# An antibody Fv against an HMA domain

The binder covered a surface of β-strands and adjoining loops on an HMA domain-containing protein from Mycoplasmatota, where hydrophobic side chains lay among charged ones.

Target sequence: MPVMYVSLKGLMHCTSCMTTIENALYSAGATHFDYDLGNKMGKIVFDDKNTNEIKLVDAVKHLGYDLDVLEMDEETE

Starting Fv: VH: QVQLVQSGAEVKKPGSSVKVSCKASGYTFTDHAMHWVRQAPGQGLEWIGYIDLKYGVIEYNQNFKDKATITADESTNTAYMELSSLRSEDTAFYFCARHSVIGLYWGQGTTVTVSS VL: DIQLTQSPSSLSASVGDRVTMSCKSSQSLLDDDKGMNKLAWYQQKPGKAPKLLIYWASRLQSGVPSRFSGSGSGTDFTLTISSLQPEDIATYYCHQNDLRSTFGGGTKLEIK

Here is the predicted structure of the unmutated complex.
Amino acid sequence: MPVMYVSLKGLMHCTSCMTTIENALYSAGATHFDYDLGNKMGKIVFDDKNTNEIKLVDAVKHLGYDLDVLEMDEETE
Amino acid sequence: QVQLVQSGAEVKKPGSSVKVSCKASGYTFTDHAMHWVRQAPGQGLEWIGYIDLKYGVIEYNQNFKDKATITADESTNTAYMELSSLRSEDTAFYFCARHSVIGLYWGQGTTVTVSS
Amino acid sequence: DIQLTQSPSSLSASVGDRVTMSCKSSQSLLDDDKGMNKLAWYQQKPGKAPKLLIYWASRLQSGVPSRFSGSGSGTDFTLTISSLQPEDIATYYCHQNDLRSTFGGGTKLEIK
């Protein structure tokens, strides 16, 4: 499964926006979102048959938030 | 899925050289640096160096600059490490390990034994 | 270069015990630009490659039992096993995950 690692540094202390971002990511086709504002990190898993990096980043950008993509990688299901 | 498959065990005489291979699959080979790490029997992990093909960079631990040569072949998705002028203290497990922002993904290791 | 010091060098505990071990860095591992600590923990069993347990100091890798946890920031880091299991016999290494990488000396964990 493709995985997208993101920095959440610009979203520190924004608990309510994380729920909105999470919902947008799942609606855009993410299958898993693991995040922690204290560690300023996010991990987004998705199926590349259903969505991609660009669609996921754009879904969050349409809410007015920018995800800082650190790395694209692969993870065993 | 990410896989690193290393060449088989080697038994070498002092003064000779050895080239260990690491064939990568399950990712875009040039997008992630490849590290080499040594572990002498019963000892800890010692970083040797890395190759980063995306930026054309090779860096070494100072202790290995005159011992190890790291290369890669993009056409076969294979990284190599050559050890020269082998001595008995070069007897160790040698790992390739692919870099990620979260850490390393390891090959299975290659035993190099140097004995007369 | 960054030096990592692990303590204790060896540790013996009983099944079910809470186990902690330390990793101290000579320089801060906090990436000021991206906000994460560039520290990972690995488990290594004899004759096997290391296995990633914890990344960014505190994040549990997929497939790793939840009894493992990491804490700390900057220069002082801790790996904790909340209830030791027989399969946790291994040597544990901390790793600073710059391209010029550094490993701690390891903590060997044994069961009484």

All structures and outcomes described here were computed, not measured. Binder residues are marked HC (heavy chain) or LC (light chain), unmarked residues belong to the target, and numbering is sequential along each chain. Each trial was made in the template, the best design up to that point.

## The heavy-chain loops and E71

Trial 1 combined HC G26→Q, HC V101→S, HC I102→M and LC Y55→F, which seemed highly unfavorable to predicted binding. In CDR-H3, HC V101 had rested against Y5 and E71, and HC I102 against Y5. Serine offers little hydrophobic surface to an aromatic ring, but the variant could not be placed reliably, leaving the cause open.

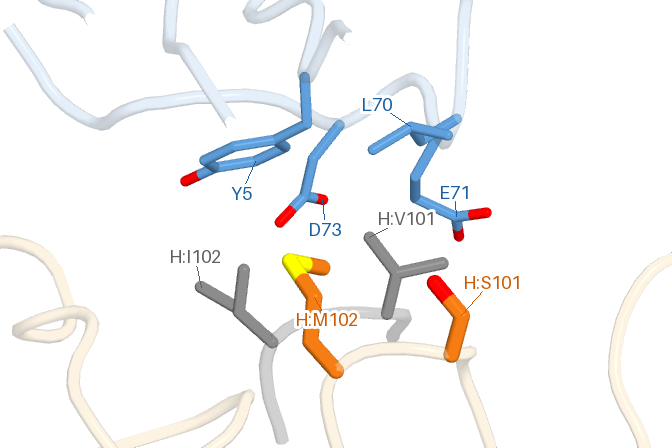
HC V101→S and HC I102→M near Y5, L70 and E71, with old side chains gray, new ones orange and target residues blue. Only one of the repeated predictions is pictured each time, with dashes for its possible hydrogen bonds; some don't hold up in repeat predictions, and the text doesn't count them.

In trial 2, HC G26→N, HC S100→Y, LC M36→A and LC Y55→F probably left the modelled binding much weaker. HC S100 in CDR-H3 had hydrogen-bonded to E71, while the other three only grazed the target. Tyrosine may have been too bulky there, although no dependable complex emerged to show it.

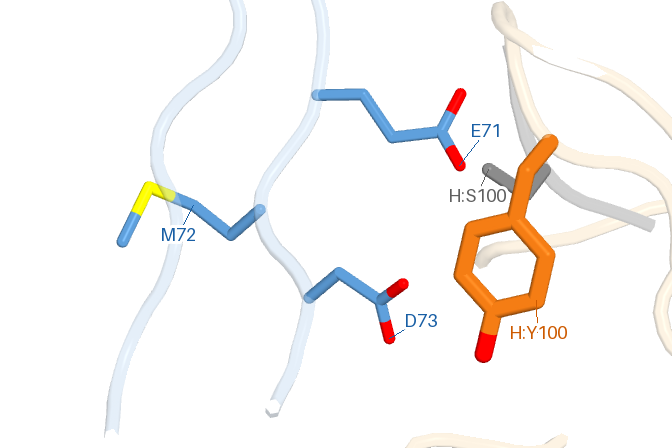
HC S100→Y beside E71, M72 and D73.

Trial 3 introduced HC H32→D, HC I102→N and LC D33→N: predicted binding deteriorated sharply. The pose was again uncertain. HC H32 in CDR-H1 had leaned on E71, which could repel an aspartate, and asparagine put a polar group where HC I102 had met Y5.

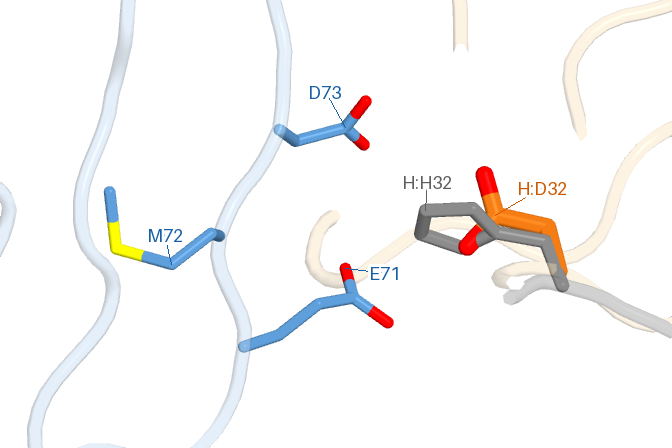
HC H32→D near E71, M72 and D73, with the variant laid onto the template's pose.

## CDR-L1, CDR-L2 and the strand faces

The trial 4 variant, with HC V101→I, LC K34→Y and LC G35→A, outperformed the template in predicted binding. Isoleucine kept valine's contacts, including a backbone hydrogen bond to E71, and its extra carbon extended them to L70. In CDR-L1, LC Y34 lay against S7 and L70 but gave up lysine's salt bridge to D68, while LC A35 made only glancing contact. LC N37 and LC W56 gained hydrogen bonds to N39, as those from HC S100 to E71 and LC D32 to K9 disappeared. Better packing and anchoring at N39 plausibly outweighed the losses. All three replacements entered the template.

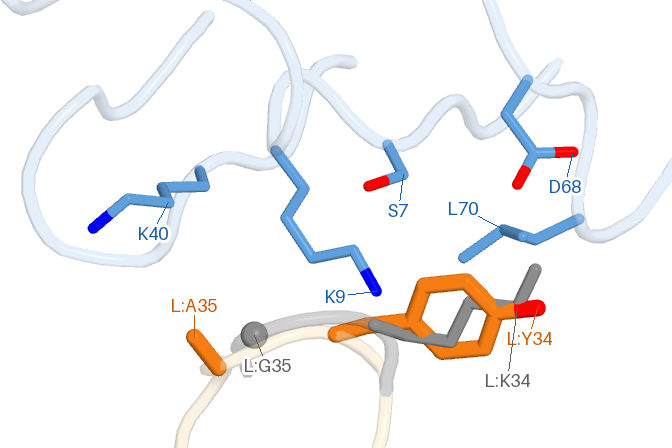
LC K34→Y and LC G35→A among S7, K9, K40, D68 and L70.

In trial 5, HC I101→N, HC I102→F, LC W56→F and LC R59→K yielded a far looser predicted binder. No trustworthy pose was found. Both CDR-H3 isoleucines and LC W56 in CDR-L2 had surrounded Y5, so changing all three may have disrupted that cluster. LC R59 had paired with D34.

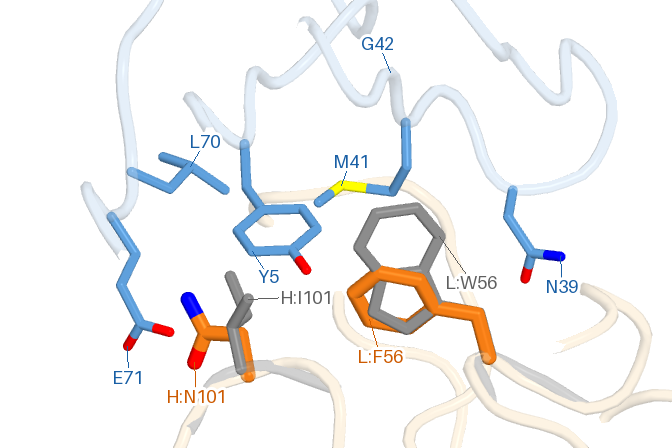
HC I101→N and LC W56→F near Y5, M41 and L70, with the variant laid onto the template's pose.

Trial 6 brought together HC R98→H, HC S100→T and LC S58→R, and appeared strongly unfavorable to computed binding. HC R98, at the base of CDR-H3, had formed a salt bridge with D73 that a shorter, mostly neutral histidine would struggle to keep. Arginine also replaced the small LC S58, a hydrogen-bond partner of D36. The new contacts could not be established.

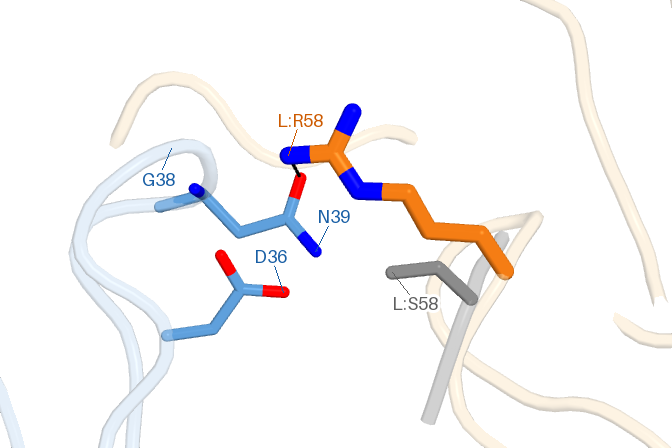
LC S58→R beside D36, G38 and N39.

In trial 7, HC H32→N, HC I101→L, LC Y34→D and LC M36→L probably weakened modelled binding greatly. The geometry remained unresolved. Leucine branches differently from isoleucine and may have fitted poorly between Y5 and L70. Alternatively, LC D34 brought negative charge near D68, and LC M36 had covered N39 and M41.

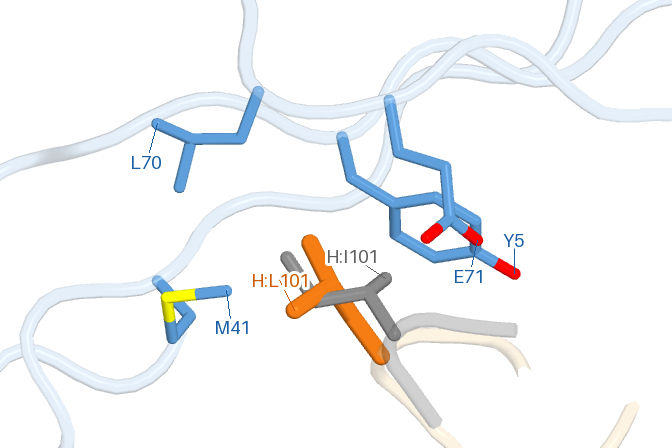
HC I101→L among Y5, M41, L70 and E71.

## The N39 loop and its surroundings

Trial 8 made HC G26→H, HC R98→S, LC N37→K and LC S58→T: predicted binding fell steeply. No credible complex was obtained. Serine could not reproduce the charge pairing of HC R98 with D73, and lysine lacked the amide with which LC N37 in CDR-L1 had engaged N39.

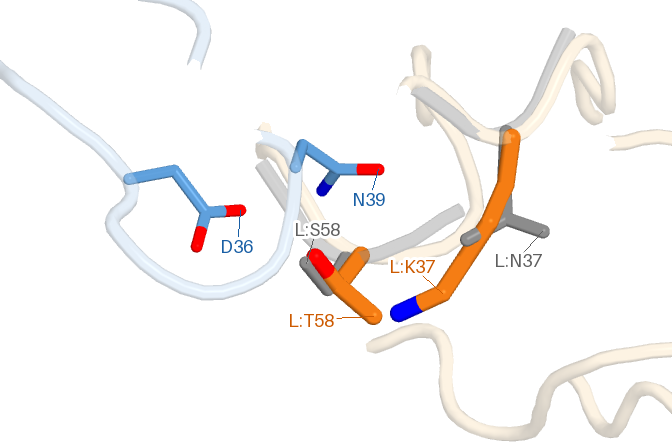
LC S58→T and LC N37→K near D36 and N39.

The trial 9 variant, carrying HC G26→K, LC Y55→H and LC S58→Q, underperformed the template in predicted binding. HC K26 only brushed E74, and the framework residue LC H55 drifted out of contact. The longer LC Q58 lost serine's hydrogen bond to D36. Bonds from LC N37 to N39 and LC D33 to K9 also vanished, apparently outweighing new HC H32 contacts with M72 and D73.

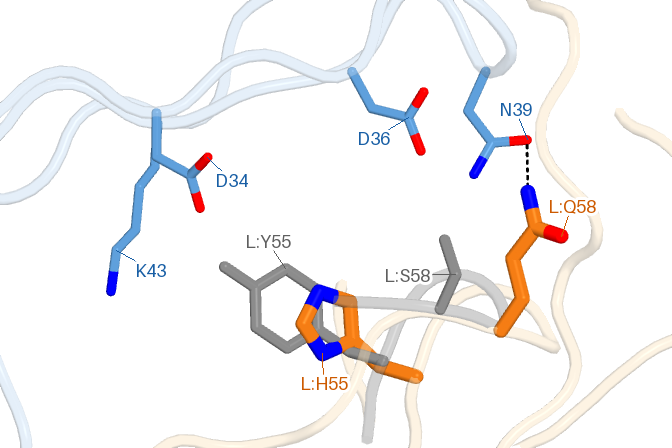
LC S58→Q and LC Y55→H near D34, D36, N39 and K43.

In trial 10, HC G26→E, HC H32→F, LC D33→R and LC Q61→R gave a looser binder in the prediction. HC F32 added packing on D73, but HC E26 and LC R61 offered almost nothing. LC R33 lost the backbone hydrogen bond to K9, perhaps through charge repulsion. As in trial 9, the bonds from LC N37 to N39 and LC S58 to D36 were lost.

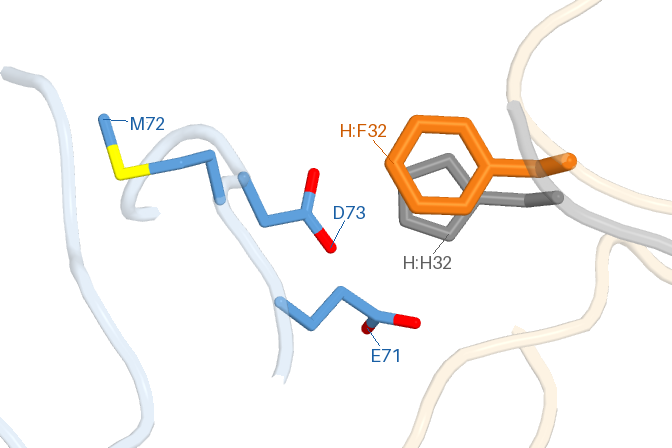
HC H32→F beside E71, M72 and D73.

Trial 11 tested HC V57→I, HC I101→V, LC Y34→K and LC M36→I, which seemed very unfavorable to predicted binding. HC V101 no longer reached L70, LC K34 found no stable partner, and LC I36 lost methionine's contact with M41. Hydrophobic cover thus thinned at several points. HC position 57, in CDR-H2, stayed clear of the target.

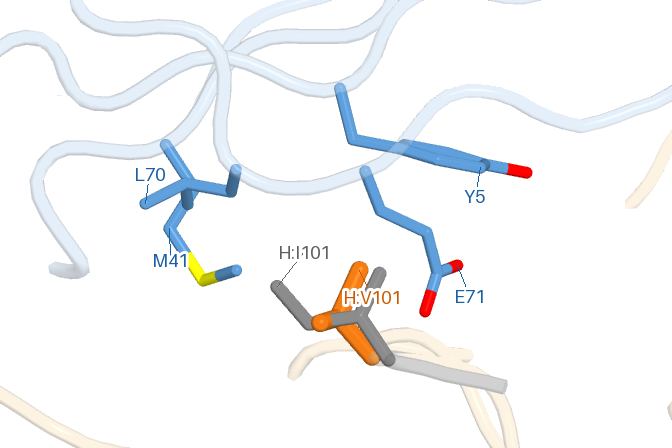
HC I101→V near Y5, M41, L70 and E71.

## The acidic tail and L70

In trial 12, HC G26→L, LC A35→G, LC Q61→Y and LC S62→I probably tightened modelled binding. HC L26 in CDR-H1 settled against T76, where glycine had only grazed E74. In CDR-L2, LC I62 exchanged serine's hydrogen bonds to K43 and E75 for packing on E75 and E77. HC H32 also gained contact with D73, whereas LC G35 and LC Y61 stayed peripheral. Even an acidic tail offers carbon surface, and covering it may have explained the gain. This variant became the template.

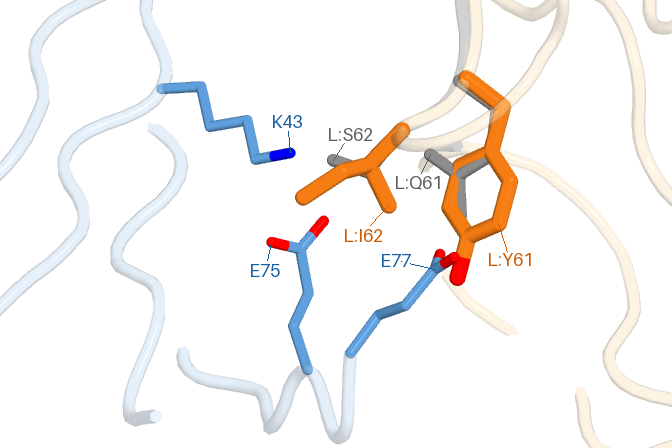
LC S62→I and LC Q61→Y near K43, E75 and E77.

Trial 13 applied HC L26→I, LC Y34→V and LC I62→V: computed binding worsened severely. The variant had no reliable pose. The two valines may have been too short to preserve the contacts of LC Y34 with S7 and L70 and of LC I62 with the tail.

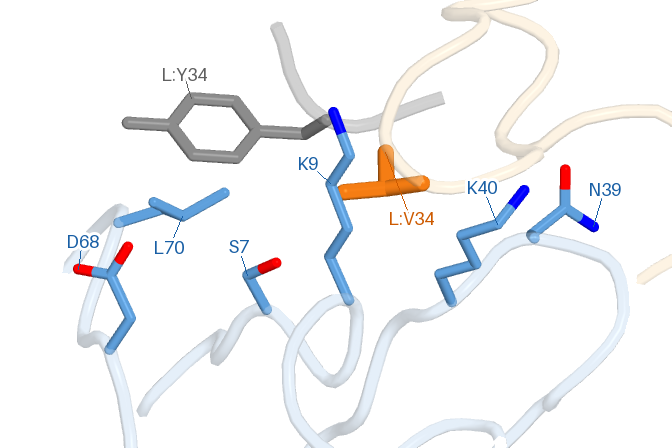
LC Y34→V near S7, D68 and L70, with the variant laid onto the template's pose.

The trial 14 variant, with HC I101→V, LC D33→Y and LC G35→D, fell short of the template in predicted binding. LC Y33 kept the backbone bond to K9, and LC D35 gained salt bridges with K9 and K40. Exposed ion pairs often contribute little, however, and these may not have repaid the L70 contact lost by HC V101.

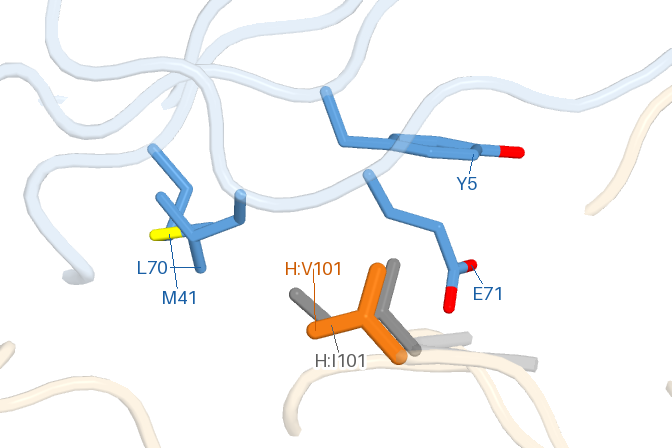
HC I101→V among Y5, M41, L70 and E71.

In trial 15, HC I101→V, LC R59→S and LC I62→S produced a weaker predicted binder. Valine again missed L70, LC S59 lost the salt bridge to D34, and LC S62 only skimmed the tail. A recovered hydrogen bond from HC S100 to E71 apparently did not compensate.

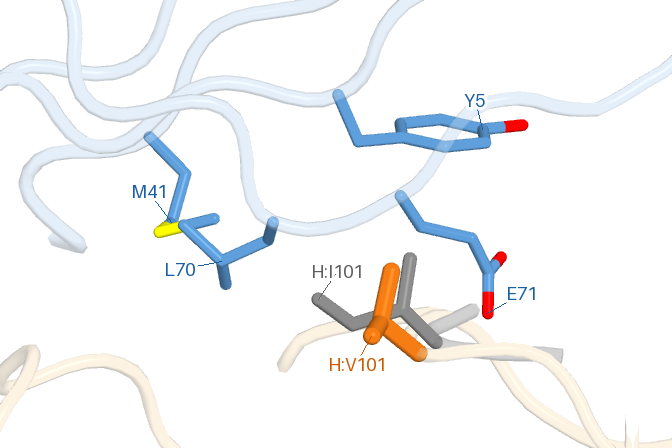
HC I101→V shown with Y5, L70 and E71.

## The light chain around M41

Trial 16 combined HC I102→L, LC D33→E, LC M36→Y and LC W56→S, and appeared deeply unfavorable to modelled binding. LC W56 had spread over Y5, N39 and M41, an area serine could not cover. That loss was a plausible cause, but the complex was too uncertain to confirm it.

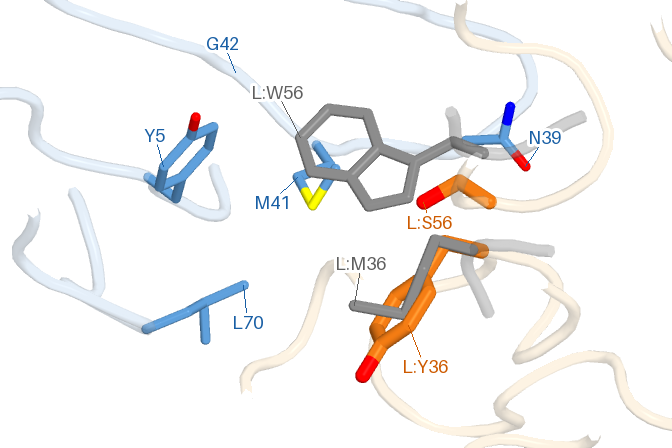
LC W56→S and LC M36→Y near Y5, N39 and M41.

In trial 17, LC Y34→K, LC M36→Y, LC R59→V and LC Y61→D probably strengthened predicted binding. LC K34 kept the packing on S7 and L70 and restored the salt bridge to D68. Its different behavior in trial 11 suggested that it depended on its neighbors, here HC I101 and LC Y36, the latter covering N39 and M41. LC V59 still touched D36 but gave up the D34 salt bridge, which was evidently dispensable here. LC D61 made no lasting contact. All four replacements were carried forward.

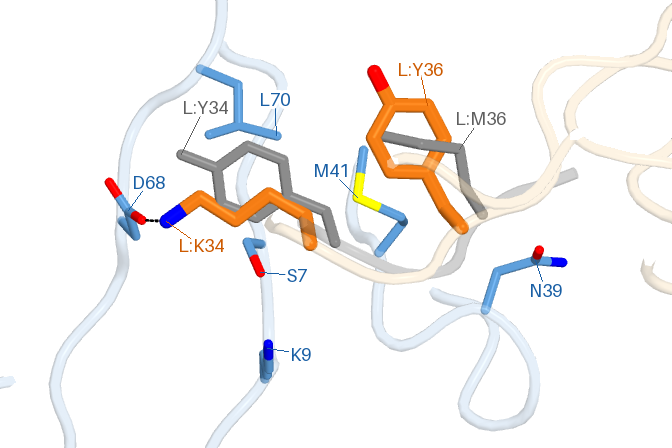
LC Y34→K and LC M36→Y among S7, N39, M41, D68 and L70.

Trial 18 introduced HC S100→K, LC D33→E, LC N37→T and LC W56→V: predicted binding declined drastically. HC K100 gained a salt bridge with D73, but LC V56 lost Y5, LC T37 lost the hydrogen bonds to N39, and LC E33 let go of K9. CDR-H1 also lost contacts with D73, E74 and T76. One new ion pair seemingly could not offset so many losses.

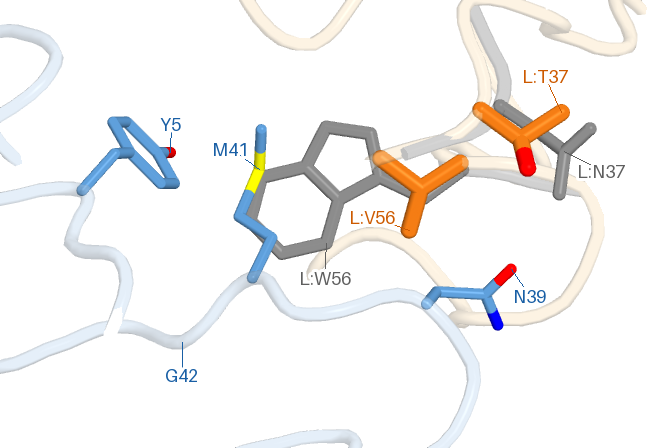
LC W56→V and LC N37→T near Y5, N39 and M41.

## The interface as a whole

The best design came from trial 17. It had a confidently modelled interface and far better predicted binding than the starting Fv, from which it differed by HC G26→L, HC V101→I, LC M36→Y, LC R59→V, LC Q61→D and LC S62→I.

Final Fv: VH: QVQLVQSGAEVKKPGSSVKVSCKASLYTFTDHAMHWVRQAPGQGLEWIGYIDLKYGVIEYNQNFKDKATITADESTNTAYMELSSLRSEDTAFYFCARHSIIGLYWGQGTTVTVSS VL: DIQLTQSPSSLSASVGDRVTMSCKSSQSLLDDDKGYNKLAWYQQKPGKAPKLLIYWASVLDIGVPSRFSGSGSGTDFTLTISSLQPEDIATYYCHQNDLRSTFGGGTKLEIK

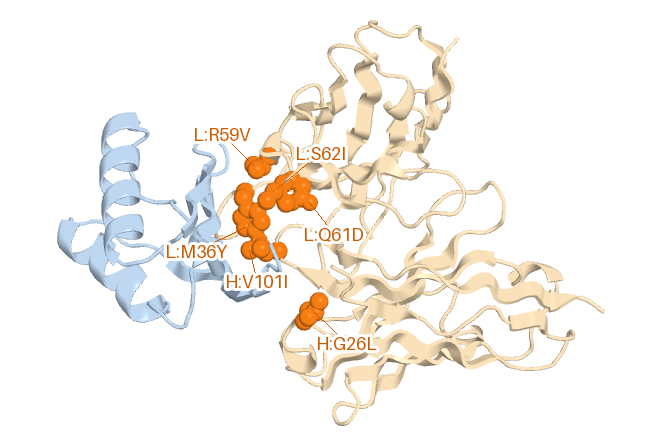
The whole final complex, with the target pale blue, the binder pale orange and side chains that differ from the start as orange spheres.

No replacement was tested alone, so individual preferences remained inferences. The predictions favored hydrophobic cover of Y5, M41 and L70 by isoleucines at HC 101 and 102, tryptophan at LC 56 and tyrosine at LC 36. Around this center, they favored HC R98 and HC H32 at D73, LC K34 at D68, and hydrogen bonds to N39 from LC N37 and the small LC S58. Leucine at HC 26, and perhaps isoleucine at LC 62, suited the tail.

The predictions disfavored variants that shrank the central hydrophobic residues or made them polar, removed HC R98, or broke the bonds to N39. Extra salt bridges did not rescue designs that had surrendered central packing.